Tuning a minibinder against an IrrE N-terminal-like domain

The target was an IrrE N-terminal-like domain-containing protein from Brachymonas, and the sequence used may represent just one domain of it.

Target sequence: MLADLRAAGFPEPEIQAVRNTPPMWEQLTRFYAQGGRVQAIPAAFSAANGHPSAISFYVPEDPAQRTHSRYSSLAHELGHALFYPEQWNAMDSFGSAEAYARSREMGEAHAWLNQYTLCLEKVGGRSEL

Its binding site was mostly helical, running from R102 to E121, with nearby residues such as F83 and Y84 contributed by loops. It mixed nonpolar side chains, including M106, W112 and L113, with polar ones such as E105 and H110. The binder was a 64-residue miniprotein that faced this site mainly with its second and fourth helices.

Starting design: MTAEESYQRLRERLGSDEELIMYYVNNQEEVPEYLKRVYAENGEEFTEDDLYKFLMFLVKLIMQ

Predicted starting complex, target first:
Amino acid sequence: MLADLRAAGFPEPEIQAVRNTPPMWEQLTRFYAQGGRVQAIPAAFSAANGHPSAISFYVPEDPAQRTHSRYSSLAHELGHALFYPEQWNAMDSFGSAEAYARSREMGEAHAWLNQYTLCLEKVGGRSEL
Amino acid sequence: MTAEESYQRLRERLGSDEELIMYYVNNQEEVPEYLKRVYAENGEEFTEDDLYKFLMFLVKLIMQ
């Protein structure tokens, strides 16, 4: 787990925050136990994305281009990966485009609520959403 | 029953917006079961649409 965070471009202070924040560490452990992994993507497209099996981070060649908290992004993507699994159902499993869109909005809601919660619980104080 | 009314019932129990949201995230099976009981006491069924509206209300709170 920790080696993957380093490879995904997490700064050491944020790796320590992940390790030392019990609900974050528990969620990351649960994600890996279900076959998930954190990984780097080599593409120029910047995306932290949540999947049931993969959370991917773009690692820019220039460290100065790393403008977003990886801890906060990881919290967001764990929300997608661990909660409201209906968001991953195939589009044709839904009765309408509206039902499909709502399932994606539900997944996003869980991601934001999880990010909010893990940022509040972050070791070193509740510094940001 | 509206998302705001459901929120107020939980808010009274939990004391703050932060604690309500943290409680939901850490107890995701419990909160819908509680809301099902609250709706049933009002003679209503708690549906997937009601859960959607409830979660959209919570997201709106954290976006303010």

All structures and outcomes here were computed from models of the interface, and none was measured. Each trial mutated the current lead, meaning the best design up to that point, and was compared with it. Mutations always refer to the binder.

Trial 1 combined E18Y and E48K. E18 lay against the target's L120, while E48 had no consistent partner. The pair was predicted to be severely damaging. The variant could not be placed reliably on the target, leaving no contacts to show which mutation was responsible.

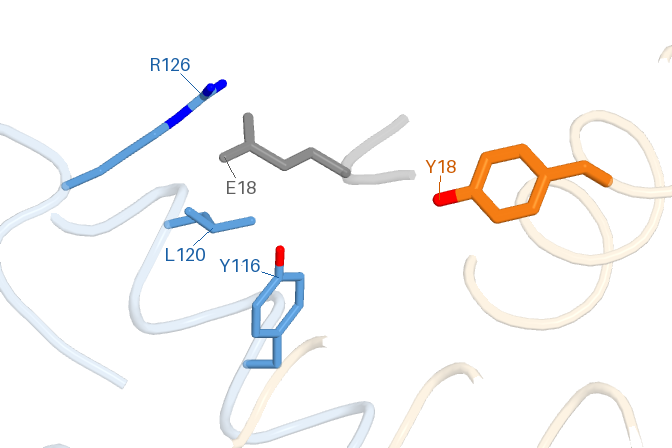
E18Y near the target's Y116, L120 and R126, overlaid on the earlier pose, with the old side chain gray, the new one orange and target residues blue. Throughout, dashed lines are the polar contacts of just the one model drawn; a bond that most other predictions lack is treated as absent in the text.

Trial 2 made L55F, at a leucine on the fourth helix that rested on the target's M106. This was expected to hurt. F55 reached H110 and L113 as well as M106, but the binder's E18 and M22 both lost touch with L120. The larger ring may have nudged the binder away from that end of the site.

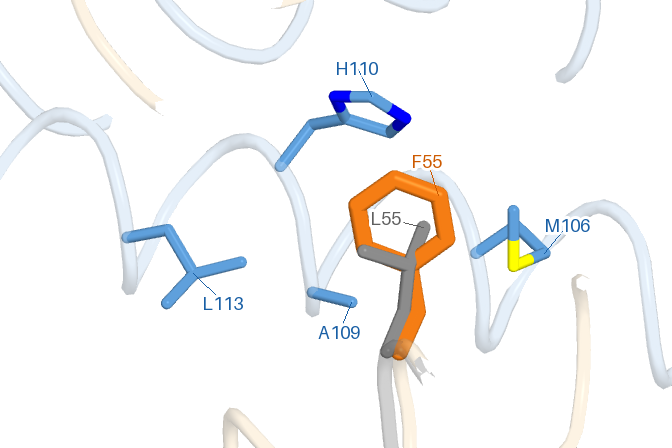
L55F with the target's M106, A109, H110 and L113.

Trial 3 introduced V25K, E48I and Y52D. V25 sat against the target's L113, N114 and T117, and E48 had no regular contact. Y52 lay along R102, E105 and M106, hydrogen bonding to E105. The predicted damage was large, and no dependable pose emerged. Burying a lysine beside L113 or placing an aspartate beside E105 could each be costly, but their effects could not be separated.

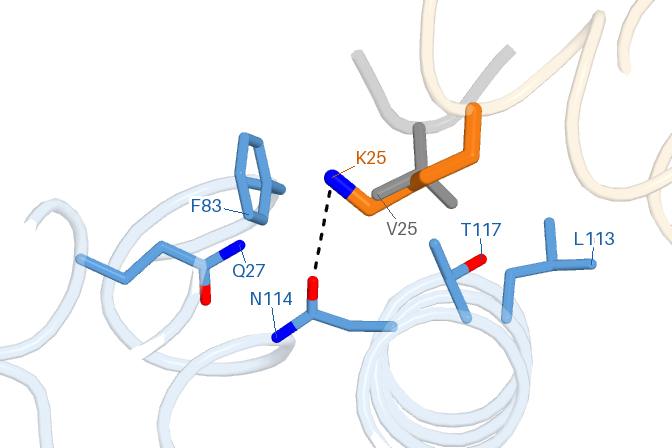
V25K with the target's Q27, F83, L113, N114 and T117.

Trial 4 paired Y24R with E48R. Y24 touched the target's H110 and L113 and hydrogen bonded to H110, whereas E48 had no steady partner. These mutations were expected to hurt badly. The binder's placement became uncertain, perhaps because arginine could not replace a ring that offered both flat packing surface and a hydroxyl, though E48R may also have mattered.

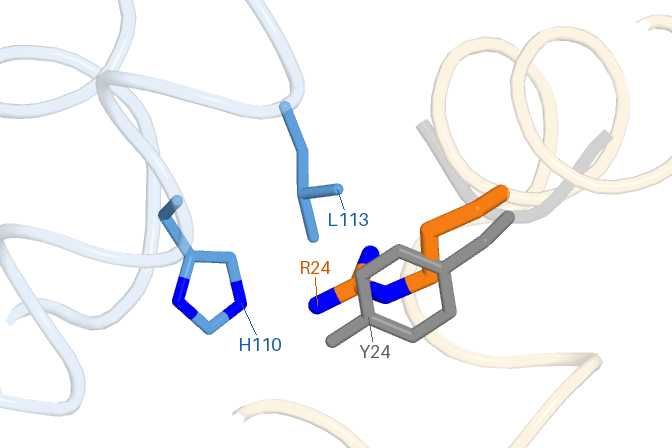
Y24R beside the target's H110 and L113, overlaid on the earlier pose.

Trial 5 tested L61I, at a fourth-helix position with no lasting target contact. The swap was predicted to be advantageous, and the variant became the current lead. I61 stayed off the target too, so the contacts did not explain the gain.

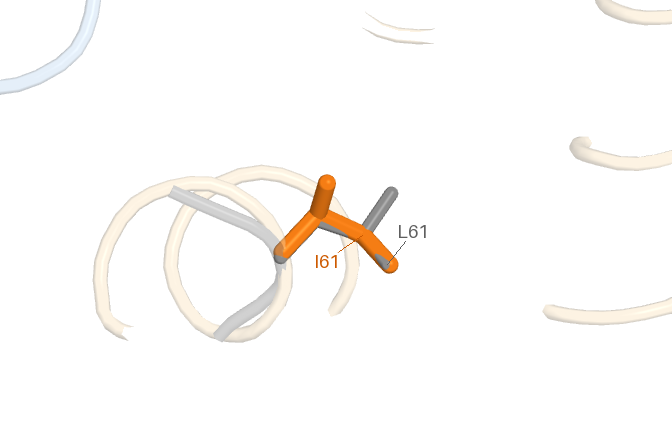
L61I, with no target residue close enough to draw.

Trial 6 brought together P32I and N42Q on the third helix and D50S on the fourth. None of the original residues regularly touched the target. The set was expected to help, and all three joined L61I in the current lead. The new side chains also made no steady contact, but the binder's L55 now reached H110. A small shift in helix packing was a possible cause, with no single mutation identifiable as the source.

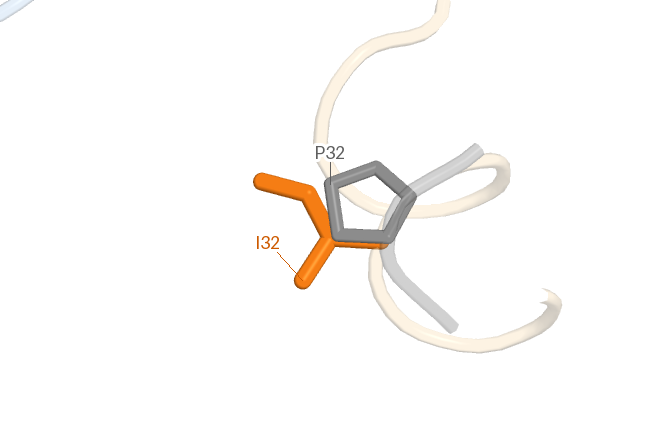
P32I, with no target residue near enough to show.

Trial 7 made M22R, Q28F and I62V. M22 lay across the target's T117, L120 and E121, Q28 touched F83 and hydrogen bonded to H110, and I62 met W112, L113 and Y116. Together the mutations were predicted to be highly damaging. R22 formed a salt bridge with E121 but left L120, F28 only grazed H110, and V62 no longer reached W112. The new charge pair apparently could not offset the lost hydrogen bond and packing.

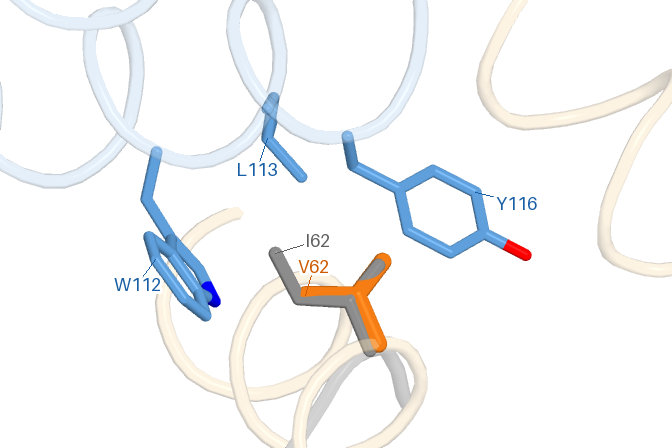
I62V with the target's W112, L113 and Y116.

Trial 8 combined R13K, on the first helix and clear of the target, with M22A, at the methionine spanning T117, L120 and E121. The pair was predicted to be tolerated, with no real change, and was not kept. A22 only brushed T117 and E121, suggesting that the methionine's contacts were worth little overall.

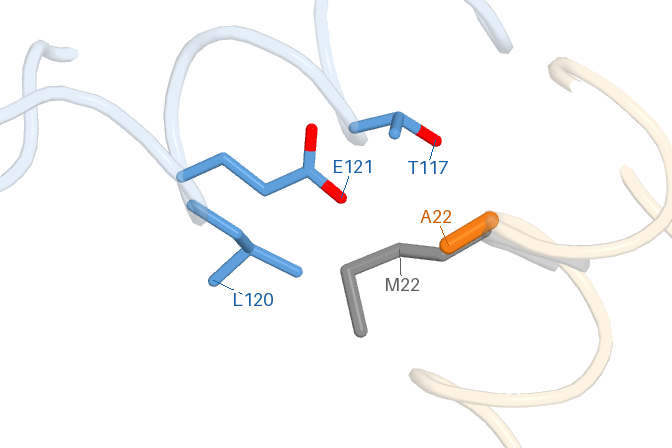
M22A with the target's T117, L120 and E121.

Trial 9 tried R9V, S16T and E18A. Of the original residues, only E18 consistently touched the target, at L120. The prediction was again that the changes were tolerated, and the current lead stayed. A18 made only glancing contact with Y116 and L120, so the glutamate seemed dispensable.

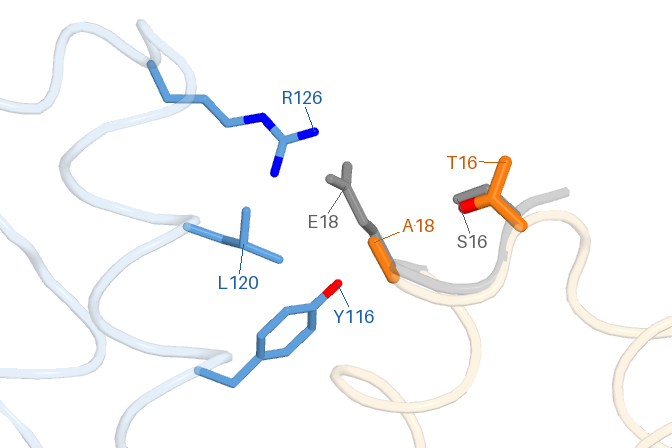
E18A and S16T, with the target's Y116, L120 and R126.

Trial 10 joined Q28M to L58G. Q28 touched the target's F83 and hydrogen bonded to H110, while L58 leaned on L113. This was expected to hurt greatly, and no reliable bound arrangement was found. Methionine lacks glutamine's hydrogen-bonding amide, and glycine both removes packing surface and tends to destabilize helices, so either could have contributed.

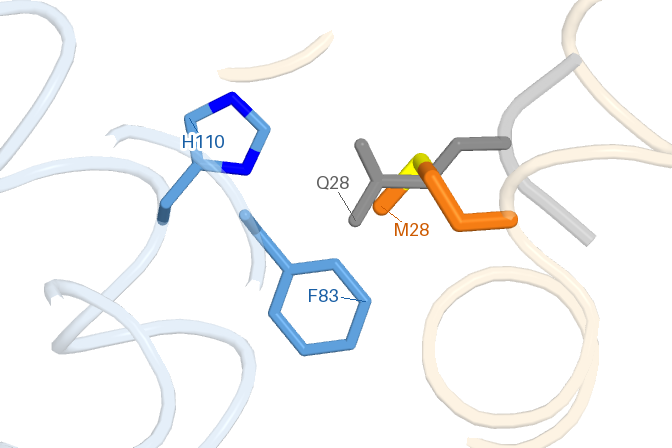
Q28M with the target's F83 and H110.

Trial 11 made M22A alone, removing the side chain that spanned T117, L120 and E121. It was predicted to be tolerated but no better, and was set aside. A22 skimmed T117 and E121, the binder's I21 picked up L113, and its E48 came near the target's similarly charged E86. Small gains and losses may have cancelled.

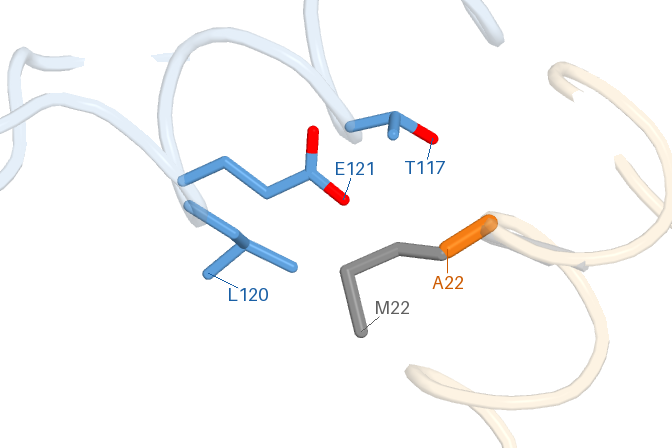
M22A beside the target's T117, L120 and E121.

Trial 12 combined E18V, E48D and Y52H. E18 touched the target's L120, E48 now grazed Y84 and M106, and Y52 met R102, E105 and M106. The combination was predicted to be damaging. H52 kept the tyrosine's partners, including its hydrogen bond to E105, but V18 made only faint contacts and D48 none that lasted. The binder's M22 also left L120, and its D49 lost a salt bridge to R102. Loosening at both ends of the site may have accounted for the decline.

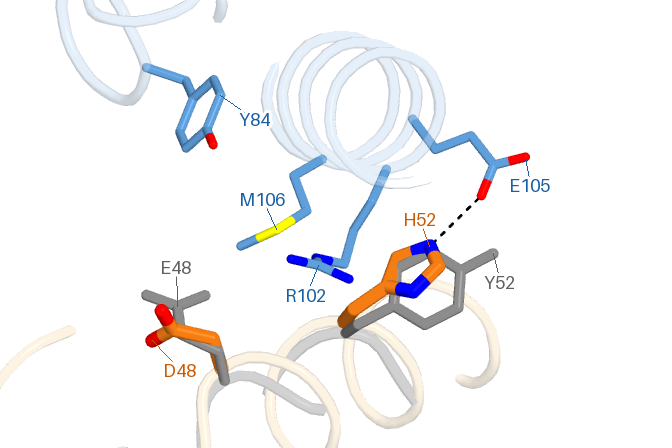
Y52H and E48D with the target's Y84, R102, E105 and M106.

Trial 13 tested E18H, again at the glutamate beside the target's L120. Histidine was predicted to be tolerated, leaving the current lead unchanged. H18 kept that contact while the binder's M22 lost its own with L120, another sign that position 18 did not need a negative charge.

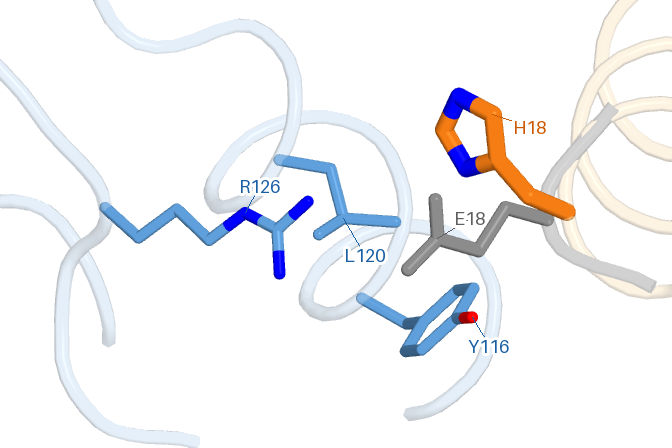
E18H with the target's Y116, L120 and R126.

Trial 14 made I21W, at an isoleucine that in the current lead rested on the target's Y116. The mutation was expected to hurt substantially. W21 spread over Y116, T117 and L120, but the binder's E18 and M22 lost L120 and its Y24 lost L113. Despite some new contacts elsewhere, the bulky ring probably displaced its neighbors on the second helix.

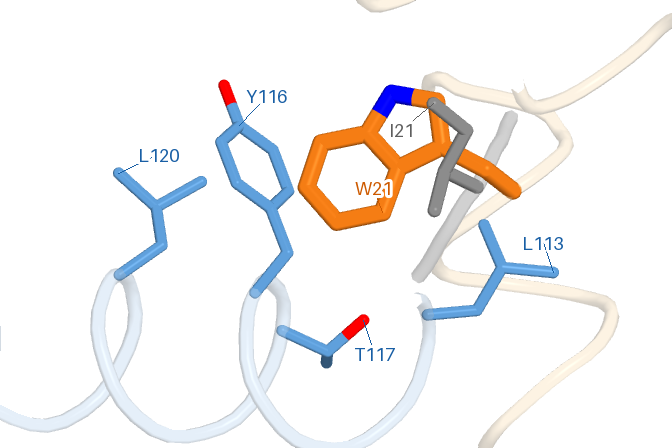
I21W with the target's L113, Y116, T117 and L120.

Trial 15 introduced E18P, replacing the residue against the target's L120. Proline was predicted to be damaging. It only skimmed Y116 and L120, and farther away the target's H110 lost its hydrogen bond with Q28 and its contact with L55. Proline's constrained backbone may have altered how the second helix sat.

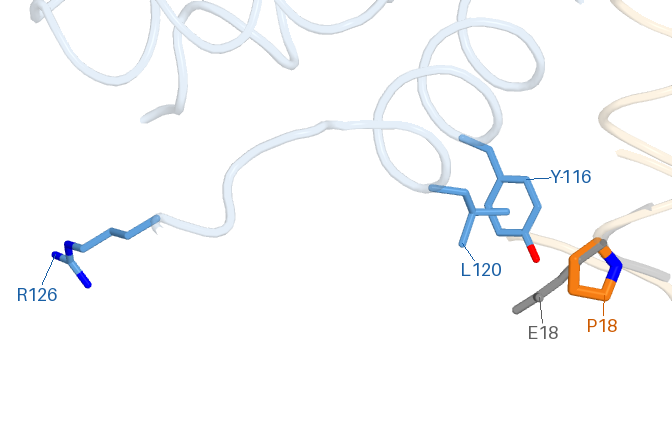
E18P with the target's Y116, L120 and R126.

Trial 16 paired E18A and M22A, at two residues that both touched the target's L120, with M22 also covering T117 and E121. The pair was predicted to be advantageous and entered the current lead. A18 settled against Y116, while A22 only brushed T117 and E121. The binder's I21 gained L113 and its Y24 packed onto H110, although V25 left T117. Neither mutation had brought a gain in earlier trials, so shortening both side chains may have let the helix seat better.

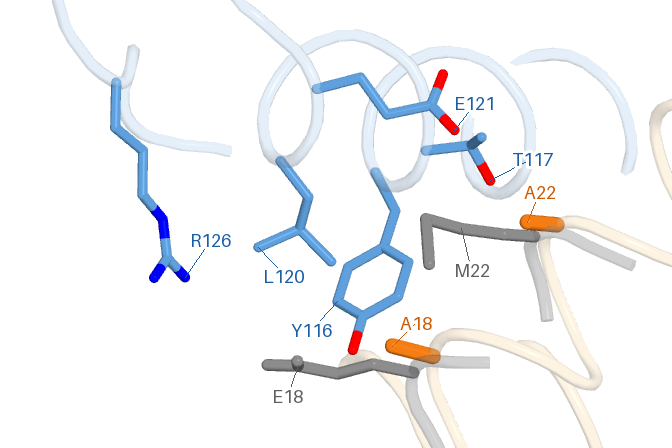
E18A and M22A with the target's Y116, T117, L120, E121 and R126.

Trial 17 made A18V, A22M and L58Y. A18 touched the target's Y116, A22 lay lightly by T117 and E121, and L58 contacted L113. The expectation was that this would hurt severely, and the variant had no trustworthy pose. All three mutations added bulk, so crowding was plausible, though its location was unclear.

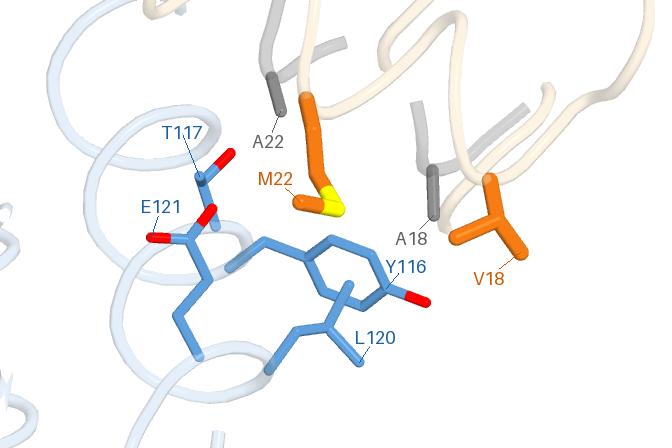
A18V and A22M with the target's Y116, T117, L120 and E121.

Trial 18 combined A18L and L58H, at residues resting on the target's Y116 and L113, respectively. Heavy damage was predicted, again without a reliable placement. A polar histidine may have been a poor partner for L113, but the larger residue at position 18 could also have interfered.

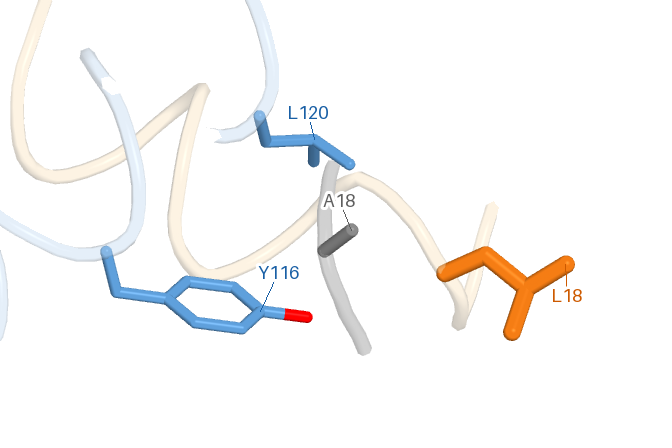
A18L with the target's Y116 and L120.

The best design overall came from trial 16 and carried E18A, M22A, P32I, N42Q, D50S and L61I. It was predicted to be far better than the start, with a confidently modelled interface.

Final design: MTAEESYQRLRERLGSDAELIAYYVNNQEEVIEYLKRVYAEQGEEFTEDSLYKFLMFLVKIIMQ

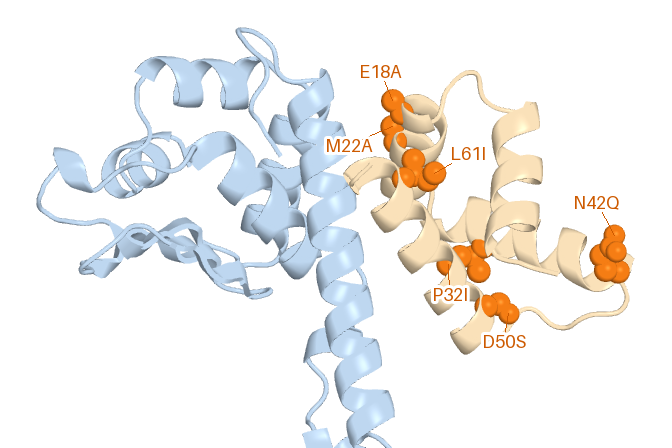
The final complex, with the target pale blue, the binder pale orange and side chains that differ from the start shown as orange spheres.

The predictions favored a binder that covered the target's L113 and Y116 with medium-sized nonpolar side chains, here I21, V25, L58 and I62, with L55 against M106 and H110. Polar contacts flanked this patch: the binder's Y24 and Q28 hydrogen bonded to H110, Y52 did so to E105, and D49 paired with R102. Every variant that changed Y24, V25, Q28, Y52, L58 or I62 fared worse, although always with other mutations present, so their individual importance remained uncertain.

Near the target's Y116 and L120, the models preferred alanine at binder positions 18 and 22 together, and changes away from the interface also helped. The clearest things to avoid were tryptophan at 21, phenylalanine at 55 and proline at 18, each predicted to be damaging on its own. The two large rings reached more of the target yet did worse, suggesting that this site favored a close fit over added bulk.